# An antibody Fv against a Wallemia fascin domain-containing protein

The starting design was an antibody Fv modelled against a fascin domain-containing protein from Wallemia.

Target sequence: MASAKIVLPNYHKLVLYTDEDKQITSEEGVLLPSSFGSYTTFEILNTHDGKFKLRTNELEAGYVSCNERGLYLGSSFVDADQFEVHLNTTNDTFTLLSTSRNVKSTGRPVYVSLNPPIKI

Starting design: VH: QVQLVQSGAEVKKPGASVKVSCKASGYTFAEYAINWVRQAPGQGLEWMGEIVSPDVPPYYDEKFQGRVTMTRDTSISTAYMELSRLRSDDTAVYYCARDNTPHGPTFAYWGQGTTVTVSS VL: DIQMTQSPSFLSASVGDRVTITCRASQSISKLLAWYQQKPEKAPKRLIYKASTLESGVPSRFSGSGSGTEFTLTISSLQPEDFATYYCQQYKDLPLTFGQGTKLEIK

Modelled complex:
Amino acid sequence: MASAKIVLPNYHKLVLYTDEDKQITSEEGVLLPSSFGSYTTFEILNTHDGKFKLRTNELEAGYVSCNERGLYLGSSFVDADQFEVHLNTTNDTFTLLSTSRNVKSTGRPVYVSLNPPIKI
Amino acid sequence: QVQLVQSGAEVKKPGASVKVSCKASGYTFAEYAINWVRQAPGQGLEWMGEIVSPDVPPYYDEKFQGRVTMTRDTSISTAYMELSRLRSDDTAVYYCARDNTPHGPTFAYWGQGTTVTVSS
Amino acid sequence: DIQMTQSPSFLSASVGDRVTITCRASQSISKLLAWYQQKPEKAPKRLIYKASTLESGVPSRFSGSGSGTEFTLTISSLQPEDFATYYCQQYKDLPLTFGQGTKLEIK
């Protein structure tokens, strides 16, 4: 699968999707596919090395991390995971990859849609 | 007990710069963003920007872009706001405030304020 | 940028009155709104966040409501210590923005 690393605008908001086109929402600190139209947005906090941390402040507030079970929200910026975004040139989707851990997220890529959309 | 203690009042001439400090105690400084808000005499509150960490570029309100620099030094739990090319309408009380994740970027904790007077 | 407009700018009331202050956002901010009280020469004090969640230690006579673009702060029975300036603040998007303030004065 051909991909290229993409640097996104600092502080811009993202909507995250599963590979089944379900938006990501938060429930009790766990990030899950939305059952309904309920979702949250995430802010990019670039760290100057082409990586970034994500935070959200809508349904619940926190910084995004991942573990073997998926994405979750923690309260500490320092402990939050770092991510990269890669463009999949085969299907023009953006994939979120954790660089802080070698963790098999739910086996699904999480892709990104900007709101409003902007060209990279 | 969370405390934010700011540096003392400043009197400046137009064209000069001012650097206000904000020393934090009672919490793990690196975990929370610091925001700066000012208030001109008899006026409302005006948000200036935030600094999340030394590694994330600060976000500045467009009104101050190019004149404000926000920094922080984790080793001494201190944040700084520097405003350059001062004008008489920069006369205000300048506050630092801590964000309140997980409750979002609202401010339960404020410094006591630093009065900056710009006069010829 | 999201503009926050408060009304009224000034309000005169007596102890025991019920008062309502309104805050309108230029676009939907869901429930991401806080209310602050500020007394002269003091830093603002947060009263309410998430539109309606009361800060610990804030008297129950304060309440907030609203979602989307219209929000209210209500003081059910005004006390002498409530005479102050009140600000709303949205926190949906950067830049964070405040309403222009409502000064509540004794009649």
């Amino acid at each position: 699968m051909a991909s290229a690393k993409i640097v996104l605008p600092n502080y811009h908001k993202l909507v995250l999707y599963t590979d089944e086109d379900k938006q990501i929402t938060s429930e009790e600190g766990v990030l899950l596919p939305s059952s309904f139209g309920s979702y949250t947005t995430f802010e990019i906090l670039n760290t100057h090395d082409g990586k970034f941390k994500l935070r959200t402040n809508e349904l619940e507030a926190g910084y995004v991390s991942c573990n073997e079970r998926g994405l979750y929200l923690g309260s500490s910026f320092v402990d939050a995971d770092q991510f990269e975004v890669h463009l999949n040139t085969t299907n023009d989707t953006f994939t979120l990859l954790s660089t802080s851990r070698n963790v098999k997220s739910t086996g699904r890529p999480v892709y990104v849609s900007l709101n409003p959309p902007i060209k990279i | 007990q969370v405390q934010l203690v700011q540096s003392g009042a400043e009197v400046k001439k137009p064209g000069a710069s001012v650097k206000v400090s904000c020393k934090a105690s009672g919490y793990t400084f690196a975990e929370y963003a610091i925001n700066w808000v000012r208030q001109a005499p008899g006026q409302g509150l005006e948000w200036m920007g935030e600094i999340v960490s030394p590694d994330v570029p600060p976000y500045y309100d467009e009104k101050f872009q190019g004149r404000v620099t926000m920094t922080r030094d984790t080793s001494i739990s201190t944040a700084y706001m520097e405003l350059s090319r001062l004008r008489s309408d920069d006369t205000a009380v300048y506050y630092c405030a801590r964000d309140n994740t997980p409750h979002g970027p609202t401010f339960a904790y404020w410094g006591q304020g630093t009065t900056v007077t710009v006069s010829s | 940028d999201i503009q926050m407009t408060q009304s009224p700018s000034f309000l005169s009331a007596s102890v025991g009155d019920r008062v309502t202050i309104t805050c309108r956002a230029s676009q939907s901010i869901s429930k991401l709104l806080a209310w602050y009280q500020q007394k002269p020469e003091k830093a603002p004090k947060r009263l309410i966040y998430k539109a309606s969640t009361l800060e610990s230690g804030v008297p129950s006579r304060f309440s907030g409501s609203g979602s989307g673009t219209e929000f209210t702060l209500t003081i059910s029975s005004l006390q002498p210590e409530d005479f102050a300036t009140y600000y709303c603040q949205q926190y949906k998007d950067l830049p964070l923005t405040f309403g222009q303030g409502t000064k509540l004065e004794i009649k």

All structures and changes in binding described here were computed, not measured. Binder residues carry H: or L: for the heavy or light chain, and target residues have no prefix. Numbering is sequential along each chain and follows no antibody scheme.

CDR-H2 supplied much of the starting interface. H:Val52, H:Ser53 and H:Val56 gathered around the target's helical Phe77, with H:Val56 also reaching Leu45. On the target's strands, H:Glu50 formed a salt bridge with Arg55, while Tyr11 lay against H:Tyr59 and hydrogen-bonded to the backbone of H:Pro57. H:Glu31 rested on Ser76, and H:Pro105 on Asn57.

In the light chain, L:Leu94 met Tyr11, L:Leu32 met Glu58, and the backbone of L:Tyr91 hydrogen-bonded to Asn57. L:Asp93 paired with Lys13, with L:Lys92 close by. Each mutant was made from and compared with the baseline, meaning the best design up to that point.

## Around Tyr11 and Lys13

H:P58L replaced a CDR-H2 proline that only grazed Tyr11. The edit was predicted to weaken binding greatly, and the mutant could not be placed on the target with confidence. So slight a contact does not explain the loss, though proline's rigid ring may have held its neighbors in position.

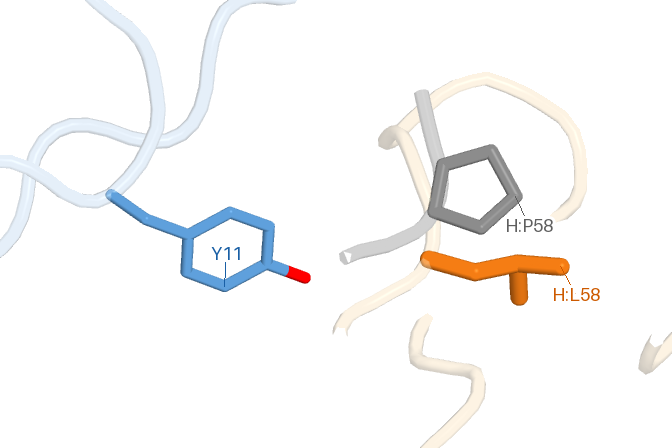
H:P58L beside Tyr11, with the old side chain in gray, the new one in orange and the target's residues in blue. Dashes in these pictures mark polar contacts in a single prediction; the text follows the consensus of the predictions, so the two can differ.

L:K92Q put a neutral glutamine in place of a CDR-L3 lysine that sat near the like-charged Lys13. With this edit, the complex was expected to form less readily. No reliable pose emerged to show why, but the lysine's charge may have been useful near the acidic Glu58.

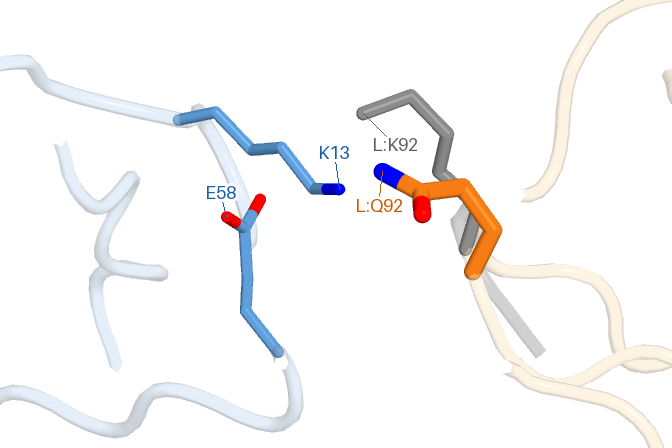
L:K92Q with the target's Lys13 and Glu58.

## The edge of the helix at Ser76

H:E31D shortened the CDR-H1 acid resting on Ser76 by one methylene. Taken on its own, it appeared to favor binding in the prediction, and it entered the baseline. H:Asp31 kept the packing, added a hydrogen bond to Ser76 and formed a backbone-to-backbone hydrogen bond with Phe77. The shorter side chain probably suited the small serine at close range.

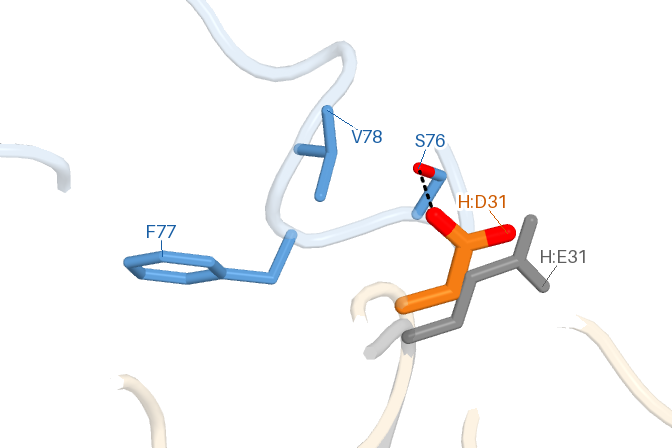
H:E31D with the target's Ser76, Phe77 and Val78.

## The strand face at Glu43 and Arg55

L:L94D placed an acid where a CDR-L3 leucine had lain against Tyr11. It yielded a binder predicted to grip less firmly than the baseline. L:Asp94 formed a salt bridge with Arg55 but came near the like-charged Glu43. The Tyr11 packing and the bond from L:Tyr91 to Asn57 were lost, and these costs apparently outweighed the new pairing.

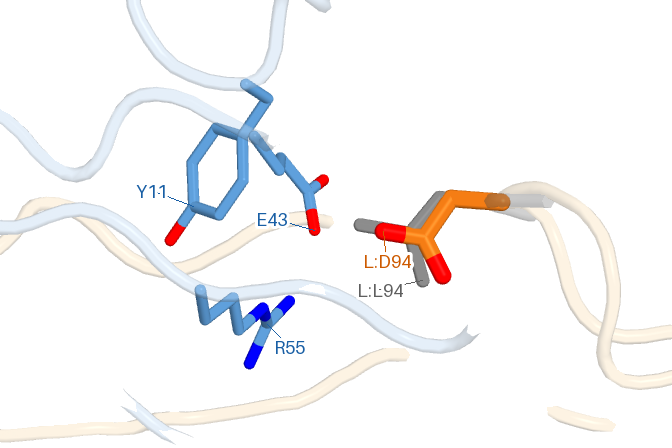
L:L94D with the target's Tyr11, Glu43 and Arg55.

H:E50W exchanged the CDR-H2 glutamate paired with Arg55 for tryptophan. The computed result read as a probable large loss in affinity. The mutant found no convincing position on the target, perhaps because the bulky ring had too little room between Tyr11 and Arg55.

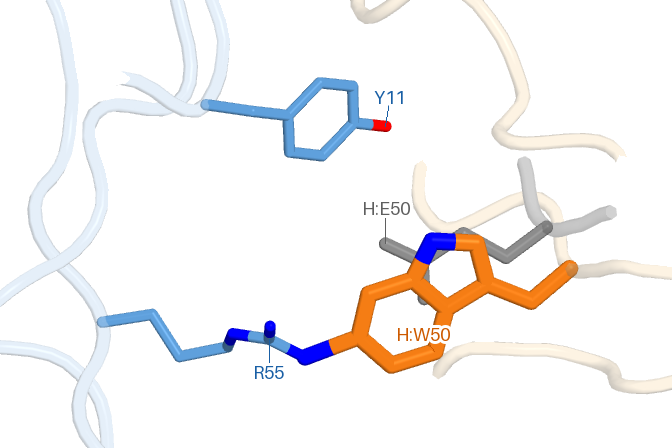
H:E50W with the target's Tyr11 and Arg55.

H:E50T replaced the same partner of Arg55 with a small, neutral threonine. With it, the binder ranked alongside the baseline in predicted binding, and glutamate was retained.

H:Thr50 merely brushed Tyr11, but contacts shifted elsewhere. H:Val52 reached Leu45, H:Thr101 met Tyr63, and H:Asp31 traded its bond with Phe77 for one to the backbone of Val78. The salt bridge thus seemed replaceable, which suggests that tryptophan's problem was bulk.

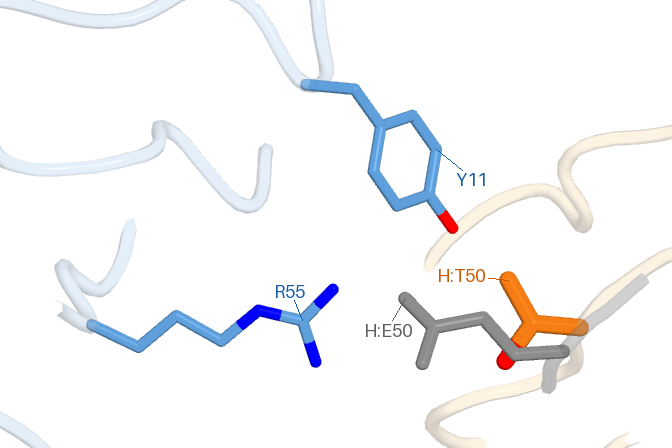
H:E50T with the target's Tyr11 and Arg55.

H:P105R introduced a long, positive side chain where a CDR-H3 proline had rested on Asn57. It was predicted to strengthen binding and was carried forward with H:E31D.

H:Arg105 kept the Asn57 contact and formed a salt bridge with Glu43, despite lying near Arg55. More of the loop also engaged, with H:Pro102 on Ser75 and H:His103 on Ala61 and Gly62. These gains seem to have outweighed the loss of the H:Asp31 backbone bond with Phe77, and of links that L:Lys92 had made to Lys13 and Glu58 in the previous baseline.

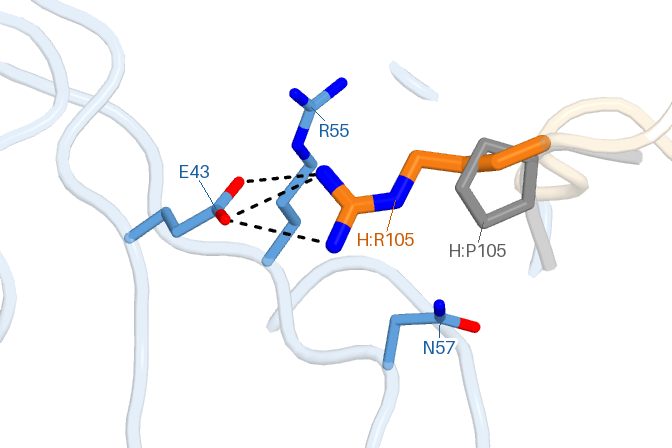
H:P105R with the target's Glu43, Arg55 and Asn57.

## The helix at Phe77 and Val78

H:S53E swapped a CDR-H2 serine lying against Phe77 for glutamate. With this edit, the complex was expected to form far less readily. No dependable binding geometry was found, and a longer, charged side chain probably fitted poorly against the nonpolar ring.

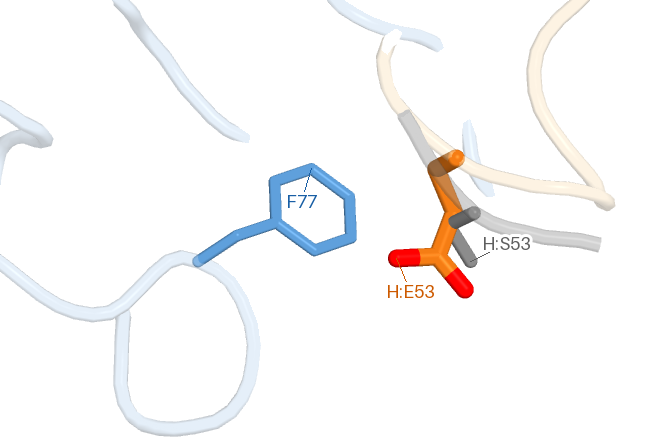
H:S53E with the target's Phe77.

H:A30V enlarged a CDR-H1 alanine that scarcely reached Val78. By itself, it appeared neutral for predicted binding and was not kept. H:Val30 did settle against Val78, but a small nonpolar contact at this edge of the site seemed to add little.

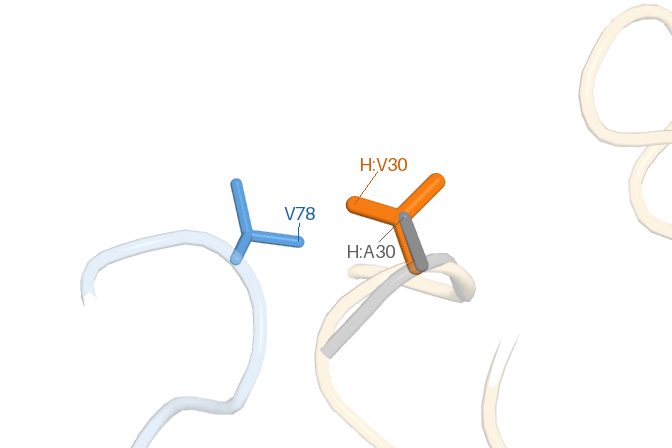
H:A30V with the target's Val78.

## From Tyr11 across the strands to Phe77

H:Y59A removed the CDR-H2 aromatic ring that lay against Tyr11. The resulting binder was modelled as gripping far less firmly than the baseline. H:Ala59 still touched Tyr11, while H:His103 lost contact with Ser75. A methyl group presumably could not replace the broad surface of a ring.

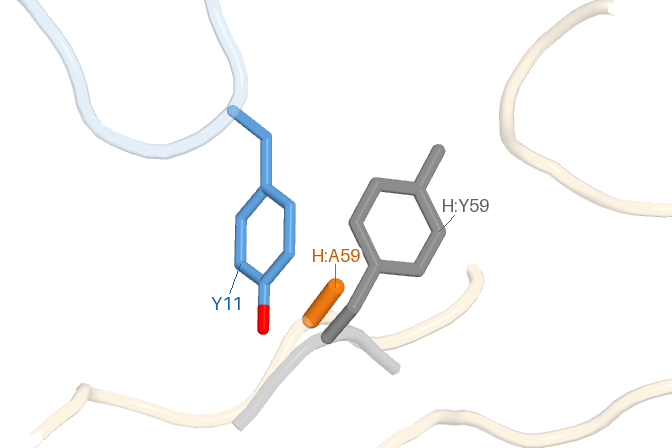
H:Y59A with the target's Tyr11.

H:V52R put arginine in place of a CDR-H2 valine in contact with Phe77. The prediction pointed to a probable loss in affinity.

H:Arg52 still touched Phe77 and both packed against and hydrogen-bonded to Tyr63, while H:Asp31 gained bonds to the helix backbone. However, the new charge sat near Arg55, the H:Glu50 salt bridge disappeared and H:Arg105 left Asn57. Disturbing this charged patch likely cost more than the added contacts returned.

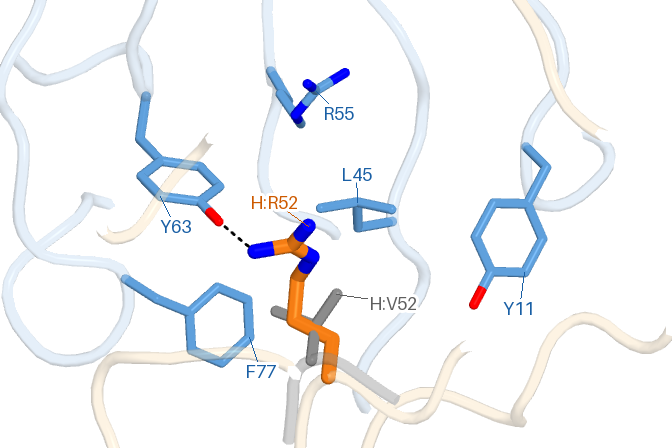
H:V52R with the target's Arg55, Tyr63 and Phe77 among the residues drawn.

H:R105V substituted valine for the arginine that paired with Glu43 and rested on Asn57. With it, predicted binding ranked far below the baseline. H:Val105 only skimmed Arg55 and Asn57, and the salt bridge was gone. New hydrogen bonds from H:Pro102 to Tyr63, H:His103 to Ala61 and L:Lys92 to Lys13 did not compensate. Arginine's advantage over both proline and valine probably lay in its reach and charge.

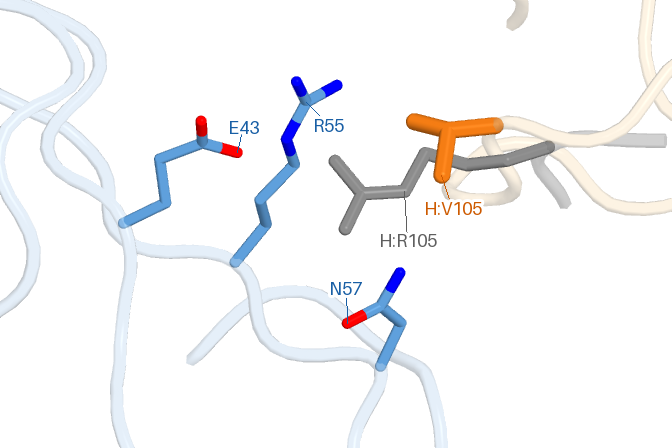
H:R105V with the target's Glu43, Arg55 and Asn57.

H:S53G stripped the side chain from the serine against Phe77. It was predicted to weaken binding sharply. H:Gly53 hardly reached the ring, although H:Asp31 gained a hydrogen bond to Val78 and H:Pro102 gained one to Tyr63. Lost packing and a more flexible loop are both plausible causes.

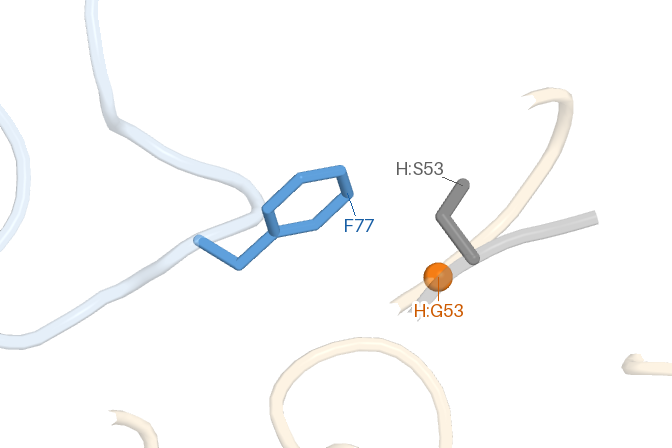
H:S53G with the target's Phe77.

L:L94Y brought an aromatic ring to the position where leucine met Tyr11. Given this edit, the complex was predicted to form much less readily, and its arrangement was uncertain. Tyrosine may have been too large. Together with the aspartate mutant, this suggested a preference for a nonpolar side chain of moderate size.

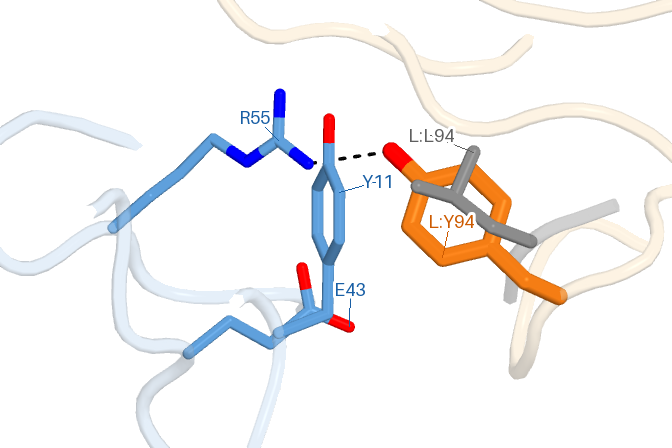
L:L94Y with the target's Tyr11, Glu43 and Arg55.

H:S53I replaced the serine touching Phe77 with a branched, nonpolar isoleucine. Taken alone, it appeared to disfavor modelled binding strongly, and no trustworthy pose resulted. Since glutamate, glycine and isoleucine all fared much worse, the position probably needed serine's small size, and perhaps its hydroxyl.

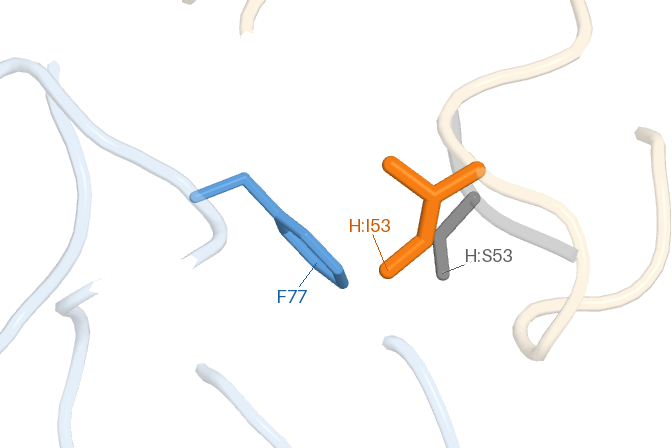
H:S53I with the target's Phe77.

H:V52W set tryptophan where valine had met Phe77. It gave a binder expected to hold the target far less firmly than the baseline. The mutant could not be seated with any certainty. Both replacements for this valine were larger, so space was probably limited, and a rigid ring may have adapted less well than a flexible arginine.

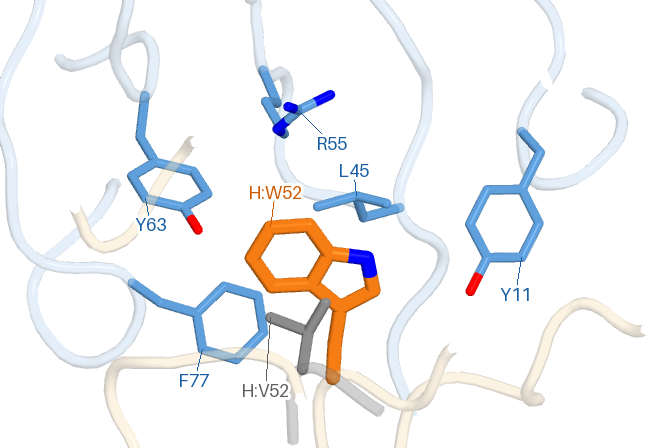
H:V52W with the target's Tyr11, Leu45, Arg55, Tyr63 and Phe77.

## The rim near Asn10 and Asn46

H:P57D put aspartate in place of a CDR-H2 proline that, in this baseline, made only glancing contact with Asn10, Tyr11 and Asn46. The computed result read as a probable gain in affinity, and the edit was kept.

H:Asp57 hydrogen-bonded to His48 in a target loop, and its backbone made the bond to Tyr11 seen in the starting design. Nearby, H:Asp55 formed a backbone-to-backbone bond with His48, and H:Val56 reached Thr47. A polar partner for the histidine, along with a freer backbone, may have let CDR-H2 settle closer.

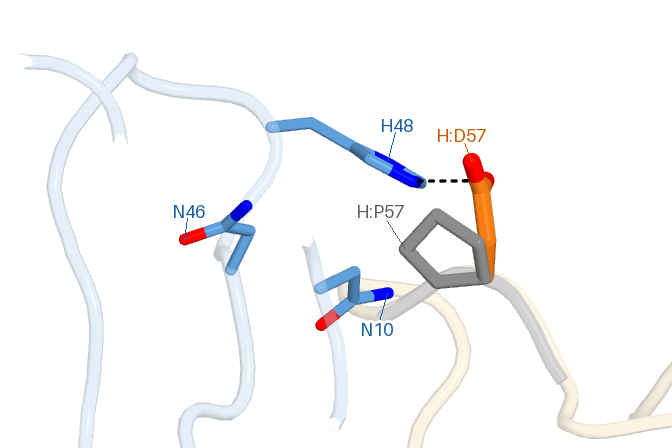
H:P57D with the target's Asn10, Asn46 and His48.

## The whole interface

The best design combined H:E31D, H:P105R and H:P57D with an unchanged light chain. It ranked far above the start in predicted binding, and its interface was modelled with confidence.

Final design: VH: QVQLVQSGAEVKKPGASVKVSCKASGYTFADYAINWVRQAPGQGLEWMGEIVSPDVDPYYDEKFQGRVTMTRDTSISTAYMELSRLRSDDTAVYYCARDNTPHGRTFAYWGQGTTVTVSS VL: DIQMTQSPSFLSASVGDRVTITCRASQSISKLLAWYQQKPEKAPKRLIYKASTLESGVPSRFSGSGSGTEFTLTISSLQPEDFATYYCQQYKDLPLTFGQGTKLEIK

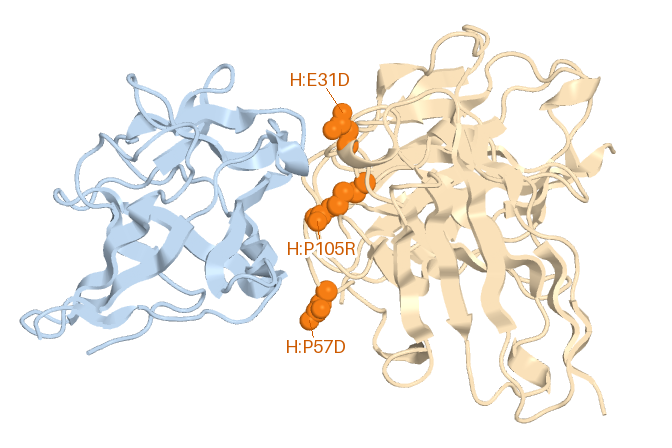
The final complex, with the target in pale blue, the binder in pale orange and the side chains that differ from the start as orange spheres.

The predictions favored closely fitted packing on the target's Phe77 and Tyr11. At Phe77, that meant the compact H:Val52 and small H:Ser53, supported by H:Val56. At Tyr11, it meant an aromatic H:Tyr59 and an aliphatic L:Leu94, with H:Pro58 preserved nearby.

Around this packing, they favored polar side chains of suitable length: a short H:Asp31 at Ser76, a hydrogen-bonding H:Asp57 at His48, and a long, positive H:Arg105 reaching Glu43. L:Lys92 was preferred to glutamine, while threonine in place of H:Glu50 and valine in place of H:Ala30 were tolerated without benefit.

They disfavored large rings in place of H:Glu50, H:Val52 or L:Leu94, every tested replacement of H:Ser53, and shortening H:Tyr59 or H:Arg105. New charge near Glu43 and Arg55 depended on placement: it was favored in CDR-H3, but not in place of the nonpolar H:Val52 or L:Leu94.